A helix-borne tryptophan was the most distinctive residue of the site that an antibody Fv faced on a TusE/DsrC/DsvC family sulfur relay protein from Polaribacter. All structures and binding effects here were computed, not measured, and may be mistaken.

Target: MQLTNTHWDIISWIQELYKRKKEVTIEAITKTEIVNINELFDLFSDDPILVSTKIAGLPCLNKLKKTA

Starting Fv: VH: QVQLVQSGAEVKKPGSSVKVSCKASGYTITDYYTHWVRQAPGQGLEWIGYIVLYYGTTEYNQKFKDKATITADESTNTAYMELSSLRSEDTAVYYCARFRPSEPYWGQGTLVTVSS VL: DIQMTQSPSTLSASVGDRVTITCSASSSLDFLHWYQQKPGKAPKLLIYTASKLASGVPARFSGSGSGTEFTLTISSLQPDDFATYYCHQSDDTPKTFGQGTKVEVK

Predicted starting complex, target first:
Amino acid sequence: MQLTNTHWDIISWIQELYKRKKEVTIEAITKTEIVNINELFDLFSDDPILVSTKIAGLPCLNKLKKTA
Amino acid sequence: QVQLVQSGAEVKKPGSSVKVSCKASGYTITDYYTHWVRQAPGQGLEWIGYIVLYYGTTEYNQKFKDKATITADESTNTAYMELSSLRSEDTAVYYCARFRPSEPYWGQGTLVTVSS
Amino acid sequence: DIQMTQSPSTLSASVGDRVTITCSASSSLDFLHWYQQKPGKAPKLLIYTASKLASGVPARFSGSGSGTEFTLTISSLQPDDFATYYCHQSDDTPKTFGQGTKVEVK
């Protein structure tokens, strides 16, 4: 995939979340409002957490928000 | 084009409540955070909270959690904020906003005046 | 909560002056923005993500900084620039604002 500036903004934020020892979730990304939900899936396809964390070079971050 | 249009100014007595509306056009509110911000006369901006319907989530600044209730209606593309147990120090301009960093949109503001 | 402190709180300046406003954050920020507000109006975006100029904003406005320290600069103050300026962070909730810097005519 060809990465735009928006892709890199999100990748950089994911790396920052990891550095801060925060969970990388869809909501943690969209809360910055760089993108909404639909835009995030447009950028990174069906599994945006998996795809974006692979590009960011981060281990073991494929984790969906756990519901009660 | 994106626009947020708020309900008109309100004059209220202490102890009453007020519900301010924020109608969005040019986009669907379901997928975006809708924020509320207040500004008391001569004062700075204070973040009250947000709603995002996609997650079914609201979050409040602790200062306002017992004062404000934020809701939204997807069918009318409108967000609401209700302020309860109004006091004179609740007199302020209240804004709704979408905080997309490169392209934020603010409502025009709603003056709520609380006086006896 | 991420605390945002602007300096100065009030600044007296003349047309043509170089104006510098700073914003200190209690923790490192990725997404720091600058707004201008005039009486009776909603805030208007000037700079987003520390240094990116918003659409339609004059080039005399610039932003710099990273981590916890950020600066808004007006290279040559114009009559339209007498206003209050706020920094705003969108890294985390509560989405805090600085207390504001009023730029007023000297």
């Amino acid at each position: 995939m060809q990465l735009t500036n928006t892709h890199w903004d999100i990748i950089s934020w994911i790396q920052e979340l990891y550095k801060r020892k925060k969970e990388v979730t869809i909501e943690a990304i969209t809360k910055t409002e760089i993108v909404n939900i639909n835009e995030l899936f447009d950028l990174f396809s069906d599994d945006p957490i998996l795809v974006s964390t692979k590009i960011a070079g981060l281990p073991c971050l494929n984790k969906l928000k756990k519901t009660a | 084009q994106v626009q947020l249009v708020q309900s008109g100014a309100e004059v209220k007595k202490p102890g009453s409540s007020v519900k301010v509306s924020c109608k969005a056009s040019g986009y669907t509110i379901t997928d975006y955070y809708t924020h509320w911000v207040r500004q008391a006369p001569g004062q700075g901006l204070e973040w009250i909270g947000y709603i995002v319907l996609y997650y079914g989530t609201t979050e409040y600044n602790q200062k306002f959690k017992d004062k404000a209730t934020i809701t939204a209606d997807e069918s009318t593309n409108t967000a609401y904020m209700e302020l309860s147990s109004l006091r004179s120090e609740d007199t302020a301009v209240y804004y709704c906003a979408r905080f997309r960093p490169s392209e934020p949109y603010w409502g025009q503001g709603t003056l709520v005046t609380v006086s006896s | 909560d991420i605390q945002m402190t602007q300096s100065p709180s009030t600044l007296s300046a003349s047309v043509g002056d170089r104006v510098t406003i700073t914003c200190s954050a209690s923790s490192s920020l990725d997404f720091l923005h600058w707004y201008q507000q005039k009486p009776g109006k909603a805030p208007k975006l000037l700079i987003y993500t520390a240094s990116k100029l918003a659409s339609g904003v004059p080039a005399r406005f610039s932003g710099s900084g990273s981590g916890t320290e950020f600066t808004l600069t007006i290279s040559s103050l114009q009559p339209d620039d007498f206003a209050t300026y706020y920094c705003h962070q969108s890294d985390d909730t509560p989405k805090t604002f600085g207390q504001g810097t009023k730029v007023e005519v000297k």

Numbering is sequential along each chain. Antibody residues are marked heavy or light, and all others belong to the target. Each variant was made from and compared with the template, the best design at that point.

## Variant 1

The predicted result of heavy p.Tyr33Phe/p.His35Phe with light p.Ser90Gln was, in short, far worse. No reliable binding arrangement emerged. Heavy Tyr33 and heavy His35 had hydrogen-bonded to Thr30 and Glu33, respectively, which phenylalanine side chains cannot do. Light Ser90 had only grazed the target.

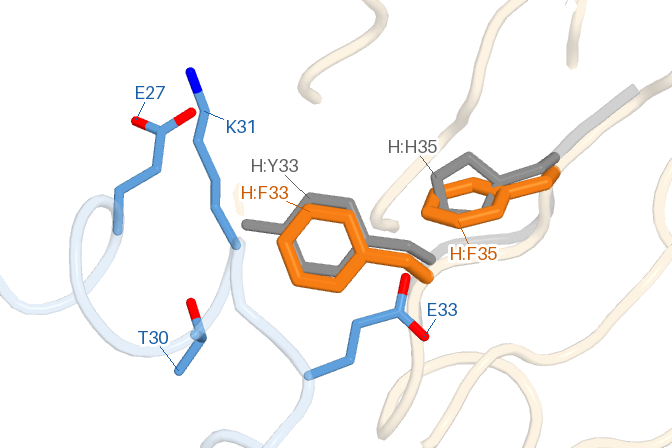
Heavy p.Tyr33Phe/p.His35Phe near Thr30, Lys31 and Glu33, with old side chains gray, new ones orange and target residues blue. The close-ups each come from a single predicted structure, whose polar contacts are dashed; the description keeps to bonds found in a majority of the models.

## Variant 2

In this binder, light p.Phe31Leu boosted predicted binding. The smaller CDR-L1 side chain stayed against Trp13 and Thr32 but left Ile34. Light Asp30 gained a salt bridge to Arg20 and heavy Tyr50 reached Lys31, although heavy Tyr33 lost its Thr30 hydrogen bond. Leucine may have let the surrounding loops settle closer. This variant became the template.

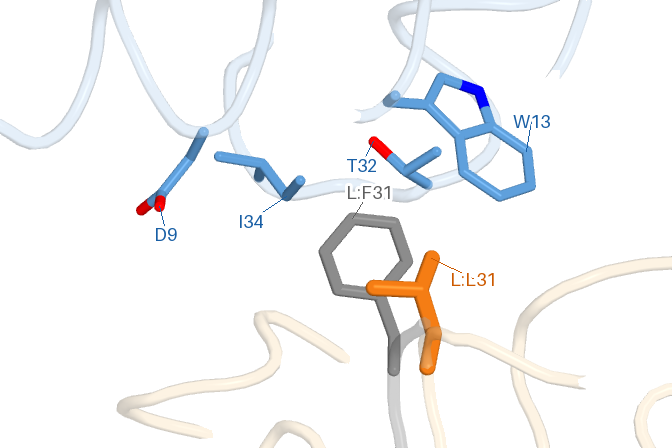
Light p.Phe31Leu beside Trp13, Thr32 and Ile34.

## Variant 3

For binding to the target, heavy p.Tyr33Leu was predicted to be very harmful. The CDR-H1 ring had rested on Thr30, Lys31 and Glu33, and without it the Fv could not be placed with confidence. Hydrophobicity alone was apparently insufficient here.

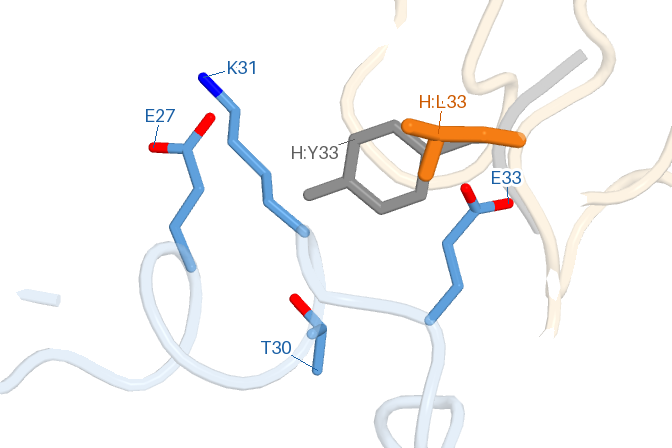
Heavy p.Tyr33Leu beside Thr30, Lys31 and Glu33.

## Variant 4

Put briefly, heavy p.Tyr50Arg made computed binding much worse. This CDR-H2 position exchanged packing against Lys31 for a salt bridge to Glu33, but the Fv shifted and heavy Asp31 lost its hold on Asn36, Ile37 and Asn38. The new charge pair seemingly could not offset that displacement.

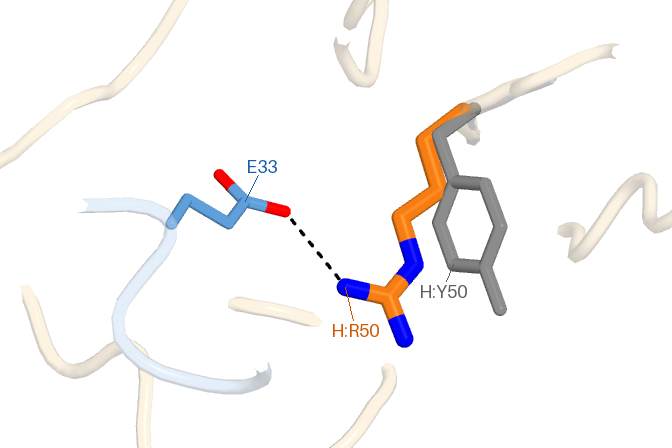
Heavy p.Tyr50Arg near Glu33, with the old binder overlaid on the new pose.

## Variant 5

In this Fv, heavy p.Tyr54Phe/p.Pro104Val with light p.Lys95Tyr reduced modelled binding. Heavy Phe54 still met Ile37, and heavy position 104 made no lasting contact before or after. Replacing light Lys95 removed a salt bridge to Glu33 and a hydrogen bond to the Lys31 backbone, a plausible but unisolated cause.

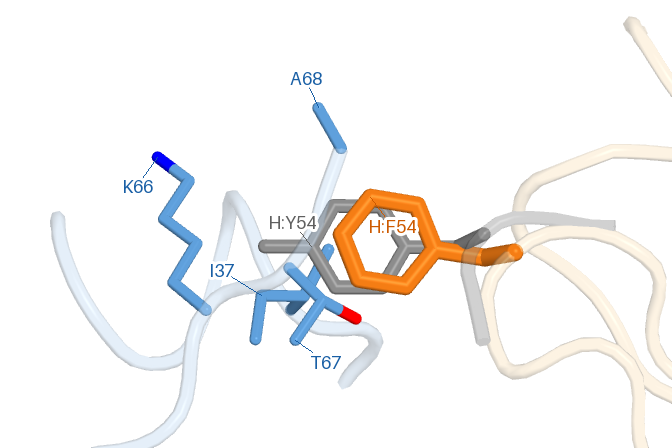
Heavy p.Tyr54Phe near Ile37 and Thr67.

## Variant 6

For predicted binding, heavy p.Tyr54Met/p.Tyr55Asp with light p.Ser28Phe was severely harmful. The Fv moved, losing the CDR-H2 tyrosines' contacts with Ile37, Glu27 and Thr30 and the light Ser28 backbone bond to Arg20. Nearby Glu27 may have repelled the new aspartate.

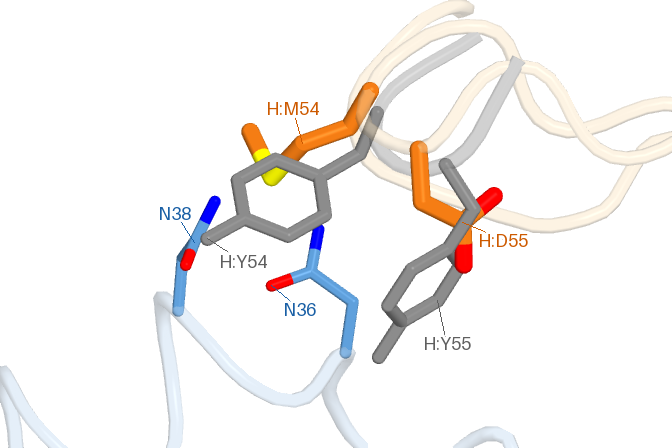
Heavy p.Tyr54Met/p.Tyr55Asp near Asn36 and Asn38, with the old binder overlaid on the new pose.

## Variant 7

In a word, the prediction for heavy p.Tyr55Phe/p.Phe99Gly/p.Arg100Asp was better. Heavy Phe55 gave up the hydroxyl bond to Thr30 but added Ile26 and Ile37, nonpolar partners suited to its ring, to its Glu27 contact. In CDR-H3, heavy Gly99 lost a backbone bond to Glu33, and heavy Asp100 hydrogen-bonded to Asn36 where arginine had paired with Glu39. Heavy Tyr33 gained hydrogen bonds to Thr30 and the backbones of Glu27 and Lys31. No mutation could be credited alone, and all passed into the new template.

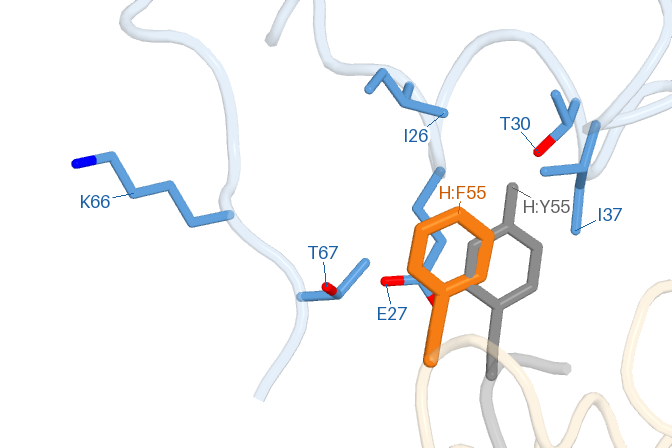
Heavy p.Tyr55Phe among Ile26, Glu27, Thr30 and Ile37.

## Variant 8

In this binder, heavy p.Phe55Tyr with light p.Leu31Phe/p.Lys95Tyr sharply reduced predicted binding. Both reversions kept their packing partners, and heavy Tyr55 again bonded to Thr30. Light Tyr95 held the Lys31 backbone but, being uncharged, lost the Glu33 salt bridge. Heavy His35 and heavy Tyr50 also lost packing there, suggesting a wider loosening.

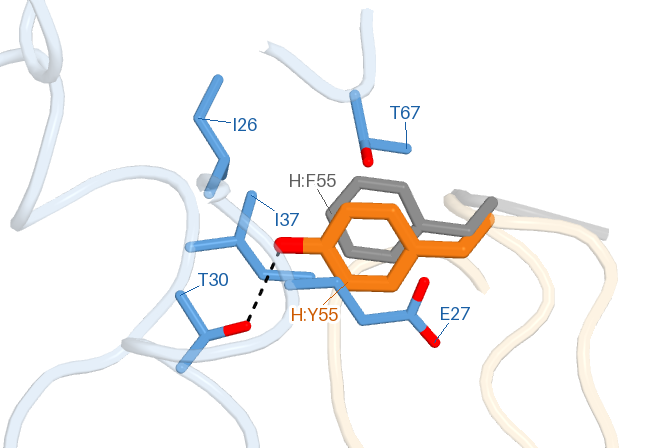
Heavy p.Phe55Tyr among Ile26, Glu27, Thr30 and Ile37.

## Variant 9

For modelled binding, heavy p.Tyr32Ser/p.Tyr33Phe/p.Tyr54Pro was highly detrimental. No dependable complex was obtained. The mutations removed rings that had lain against Asn36 and Ile37, along with the hydrogen-bonding hydroxyl of heavy Tyr33, and any of these could have mattered.

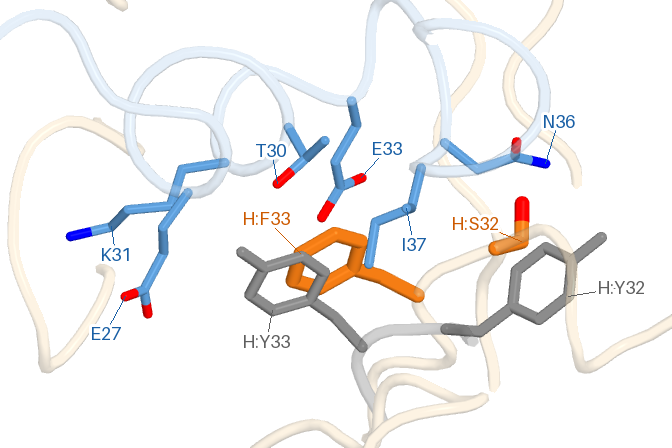
Heavy p.Tyr32Ser/p.Tyr33Phe near Thr30, Lys31, Asn36 and Ile37.

## Variant 10

Summed up in a word, the computed effect of heavy p.Tyr32Phe was neutral. Either ring lay against Asn36, so this CDR-H1 hydroxyl appeared dispensable. The template kept tyrosine.

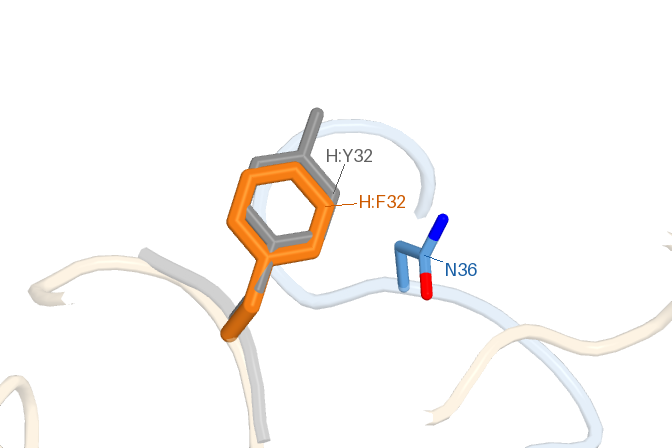
Heavy p.Tyr32Phe beside Asn36.

## Variant 11

In this Fv, heavy p.Tyr33Asn/p.Tyr50Phe with light p.Asp30Asn greatly weakened expected binding. Heavy Asn33 bonded to Glu33 and the Thr30 backbone but lacked tyrosine's packing across Thr30, Lys31 and Ile37. Heavy Phe50 stayed on Lys31, while light Asn30 reduced the Arg20 salt bridge to a hydrogen bond. The new polar contacts apparently compensated poorly for the lost ring and charge.

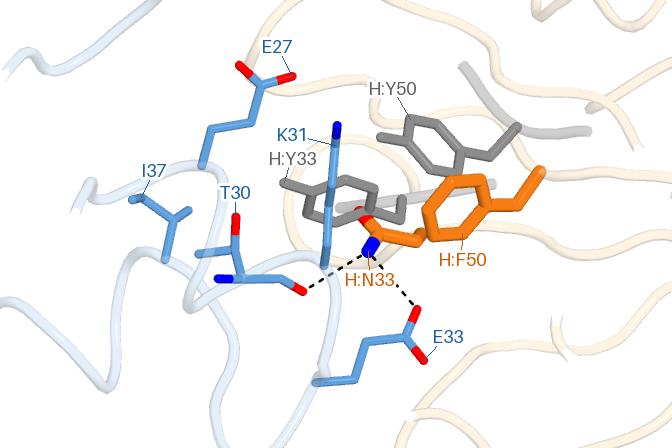
Heavy p.Tyr33Asn/p.Tyr50Phe near Thr30, Lys31 and Glu33.

## Variant 12

For target binding, heavy p.Asp100Gln with light p.Leu31Trp/p.Lys95Thr was predicted to be harmful. Heavy Gln100 switched its hydrogen bond from Asn36 to Glu39, and light Trp31 extended its packing to Asp9. The short light Thr95 held neither Lys31 nor Glu33, which may have outweighed that addition.

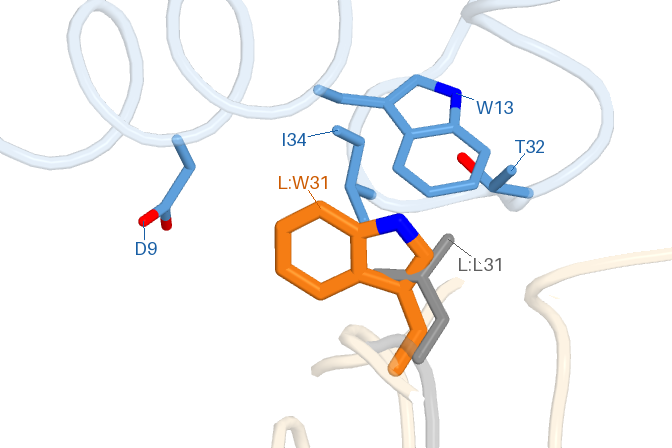
Light p.Leu31Trp beside Asp9, Trp13, Thr32 and Ile34.

## Variant 13

The one-word prediction for heavy p.Asp31Leu/p.Glu59Trp with light p.Asp91Ile was worse. Heavy position 31 remained peripheral, and light Ile91 still touched Trp13. The likelier cost was the loss of salt bridges from heavy Glu59 to Lys31 and from light Asp91 to Arg20.

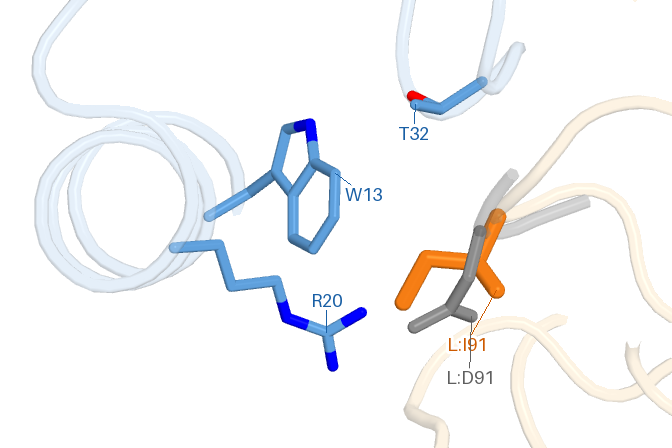
Light p.Asp91Ile near Trp13, Arg20 and Thr32.

## Variant 14

In this binder, heavy p.Asp31Asn/p.Pro101Leu with light p.Asp91Gly lowered computed binding. Heavy Asn31 stayed marginal, while heavy Leu101 kept Ile34 and traded Val35 for Glu33. Light Gly91 gave up Trp13 packing and the Arg20 salt bridge. Light Asp92 paired with Arg20 instead, seemingly without full compensation.

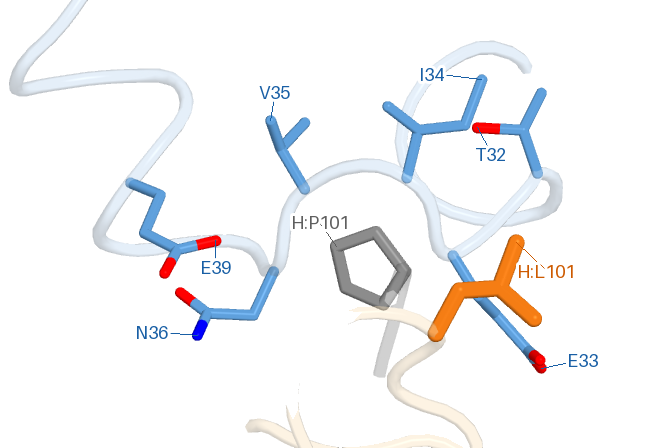
Heavy p.Pro101Leu near Glu33, Ile34 and Val35.

## Variant 15

For predicted binding, heavy p.Tyr33Ser with light p.Lys52Thr/p.Asp92Tyr was very damaging. The Fv's placement became uncertain. Serine was probably too short to replace the ring, and the light mutations removed charges that had paired with Asp9 and Lys22.

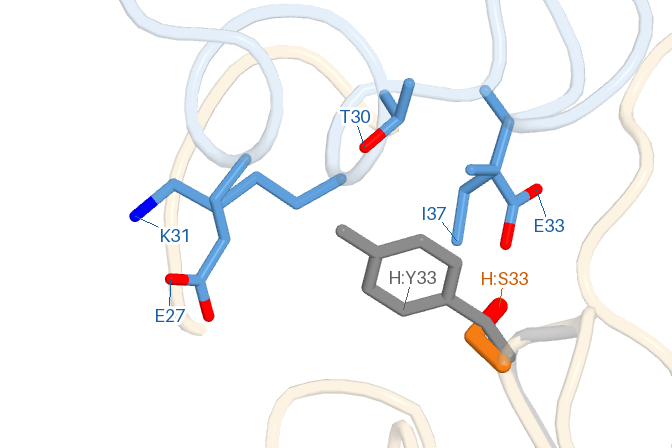
Heavy p.Tyr33Ser near Glu27, Thr30 and Lys31, with the variant overlaid on the template's pose.

## Variant 16

In brief, heavy p.Phe55Leu left modelled binding far worse. Leucine retained Glu27 but lost Ile26 and Ile37, and heavy Tyr33 also parted from Ile37. Hydrogen bonds gained elsewhere did not make up the difference, suggesting that this patch needed a broad ring.

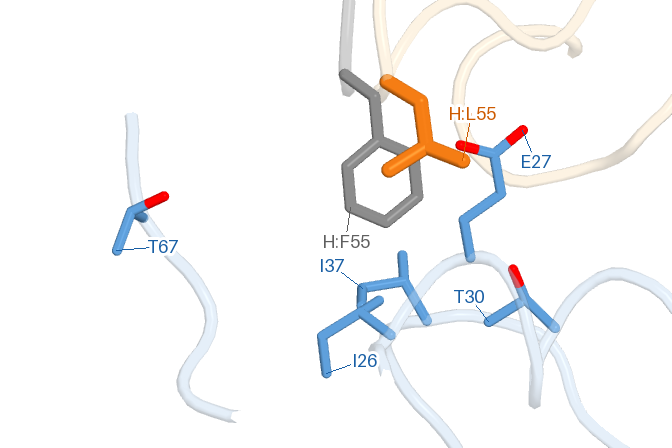
Heavy p.Phe55Leu among Ile26, Glu27 and Ile37.

## Final design and target preferences

Variant 7 was the best overall, carrying heavy p.Tyr55Phe/p.Phe99Gly/p.Arg100Asp and light p.Phe31Leu. It was predicted to bind far better than the starting Fv, with moderate confidence in its interface.

Final Fv: VH: QVQLVQSGAEVKKPGSSVKVSCKASGYTITDYYTHWVRQAPGQGLEWIGYIVLYFGTTEYNQKFKDKATITADESTNTAYMELSSLRSEDTAVYYCARGDPSEPYWGQGTLVTVSS VL: DIQMTQSPSTLSASVGDRVTITCSASSSLDLLHWYQQKPGKAPKLLIYTASKLASGVPARFSGSGSGTEFTLTISSLQPDDFATYYCHQSDDTPKTFGQGTKVEVK

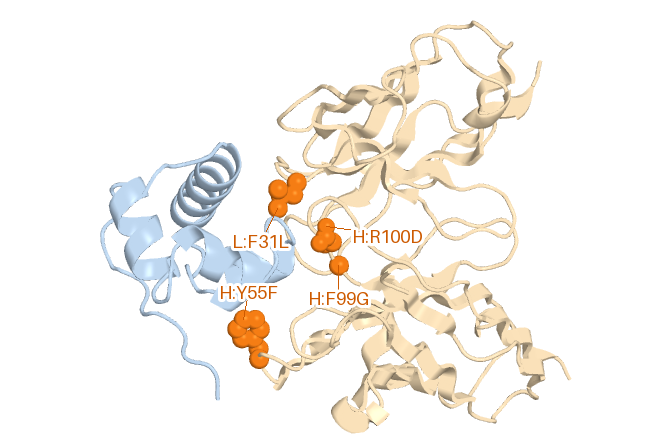
The final complex, with the target pale blue, the binder pale orange and side chains changed from the start as orange spheres.

The predictions favored aromatic rings over the surface formed by Ile26, Glu27, Thr30, Lys31 and Ile37. Tyrosine at heavy 33 supplied both packing and hydrogen bonds, and every variant replacing it fared far worse. Phenylalanine suited heavy 55, as tyrosine did heavy 50. Beside Trp13, however, light 31 did better with leucine than phenylalanine.

They also favored complementary charges, notably light Lys95 for Glu33, heavy Glu59 for Lys31, and light Asp30 and light Asp91 for Arg20. That evidence came only from combined mutations, as did the support for heavy Gly99 and heavy Asp100. The changes to avoid, by these predictions, were leucine at heavy 33 or 55, arginine at heavy 50, and uncharged replacements at those salt bridges.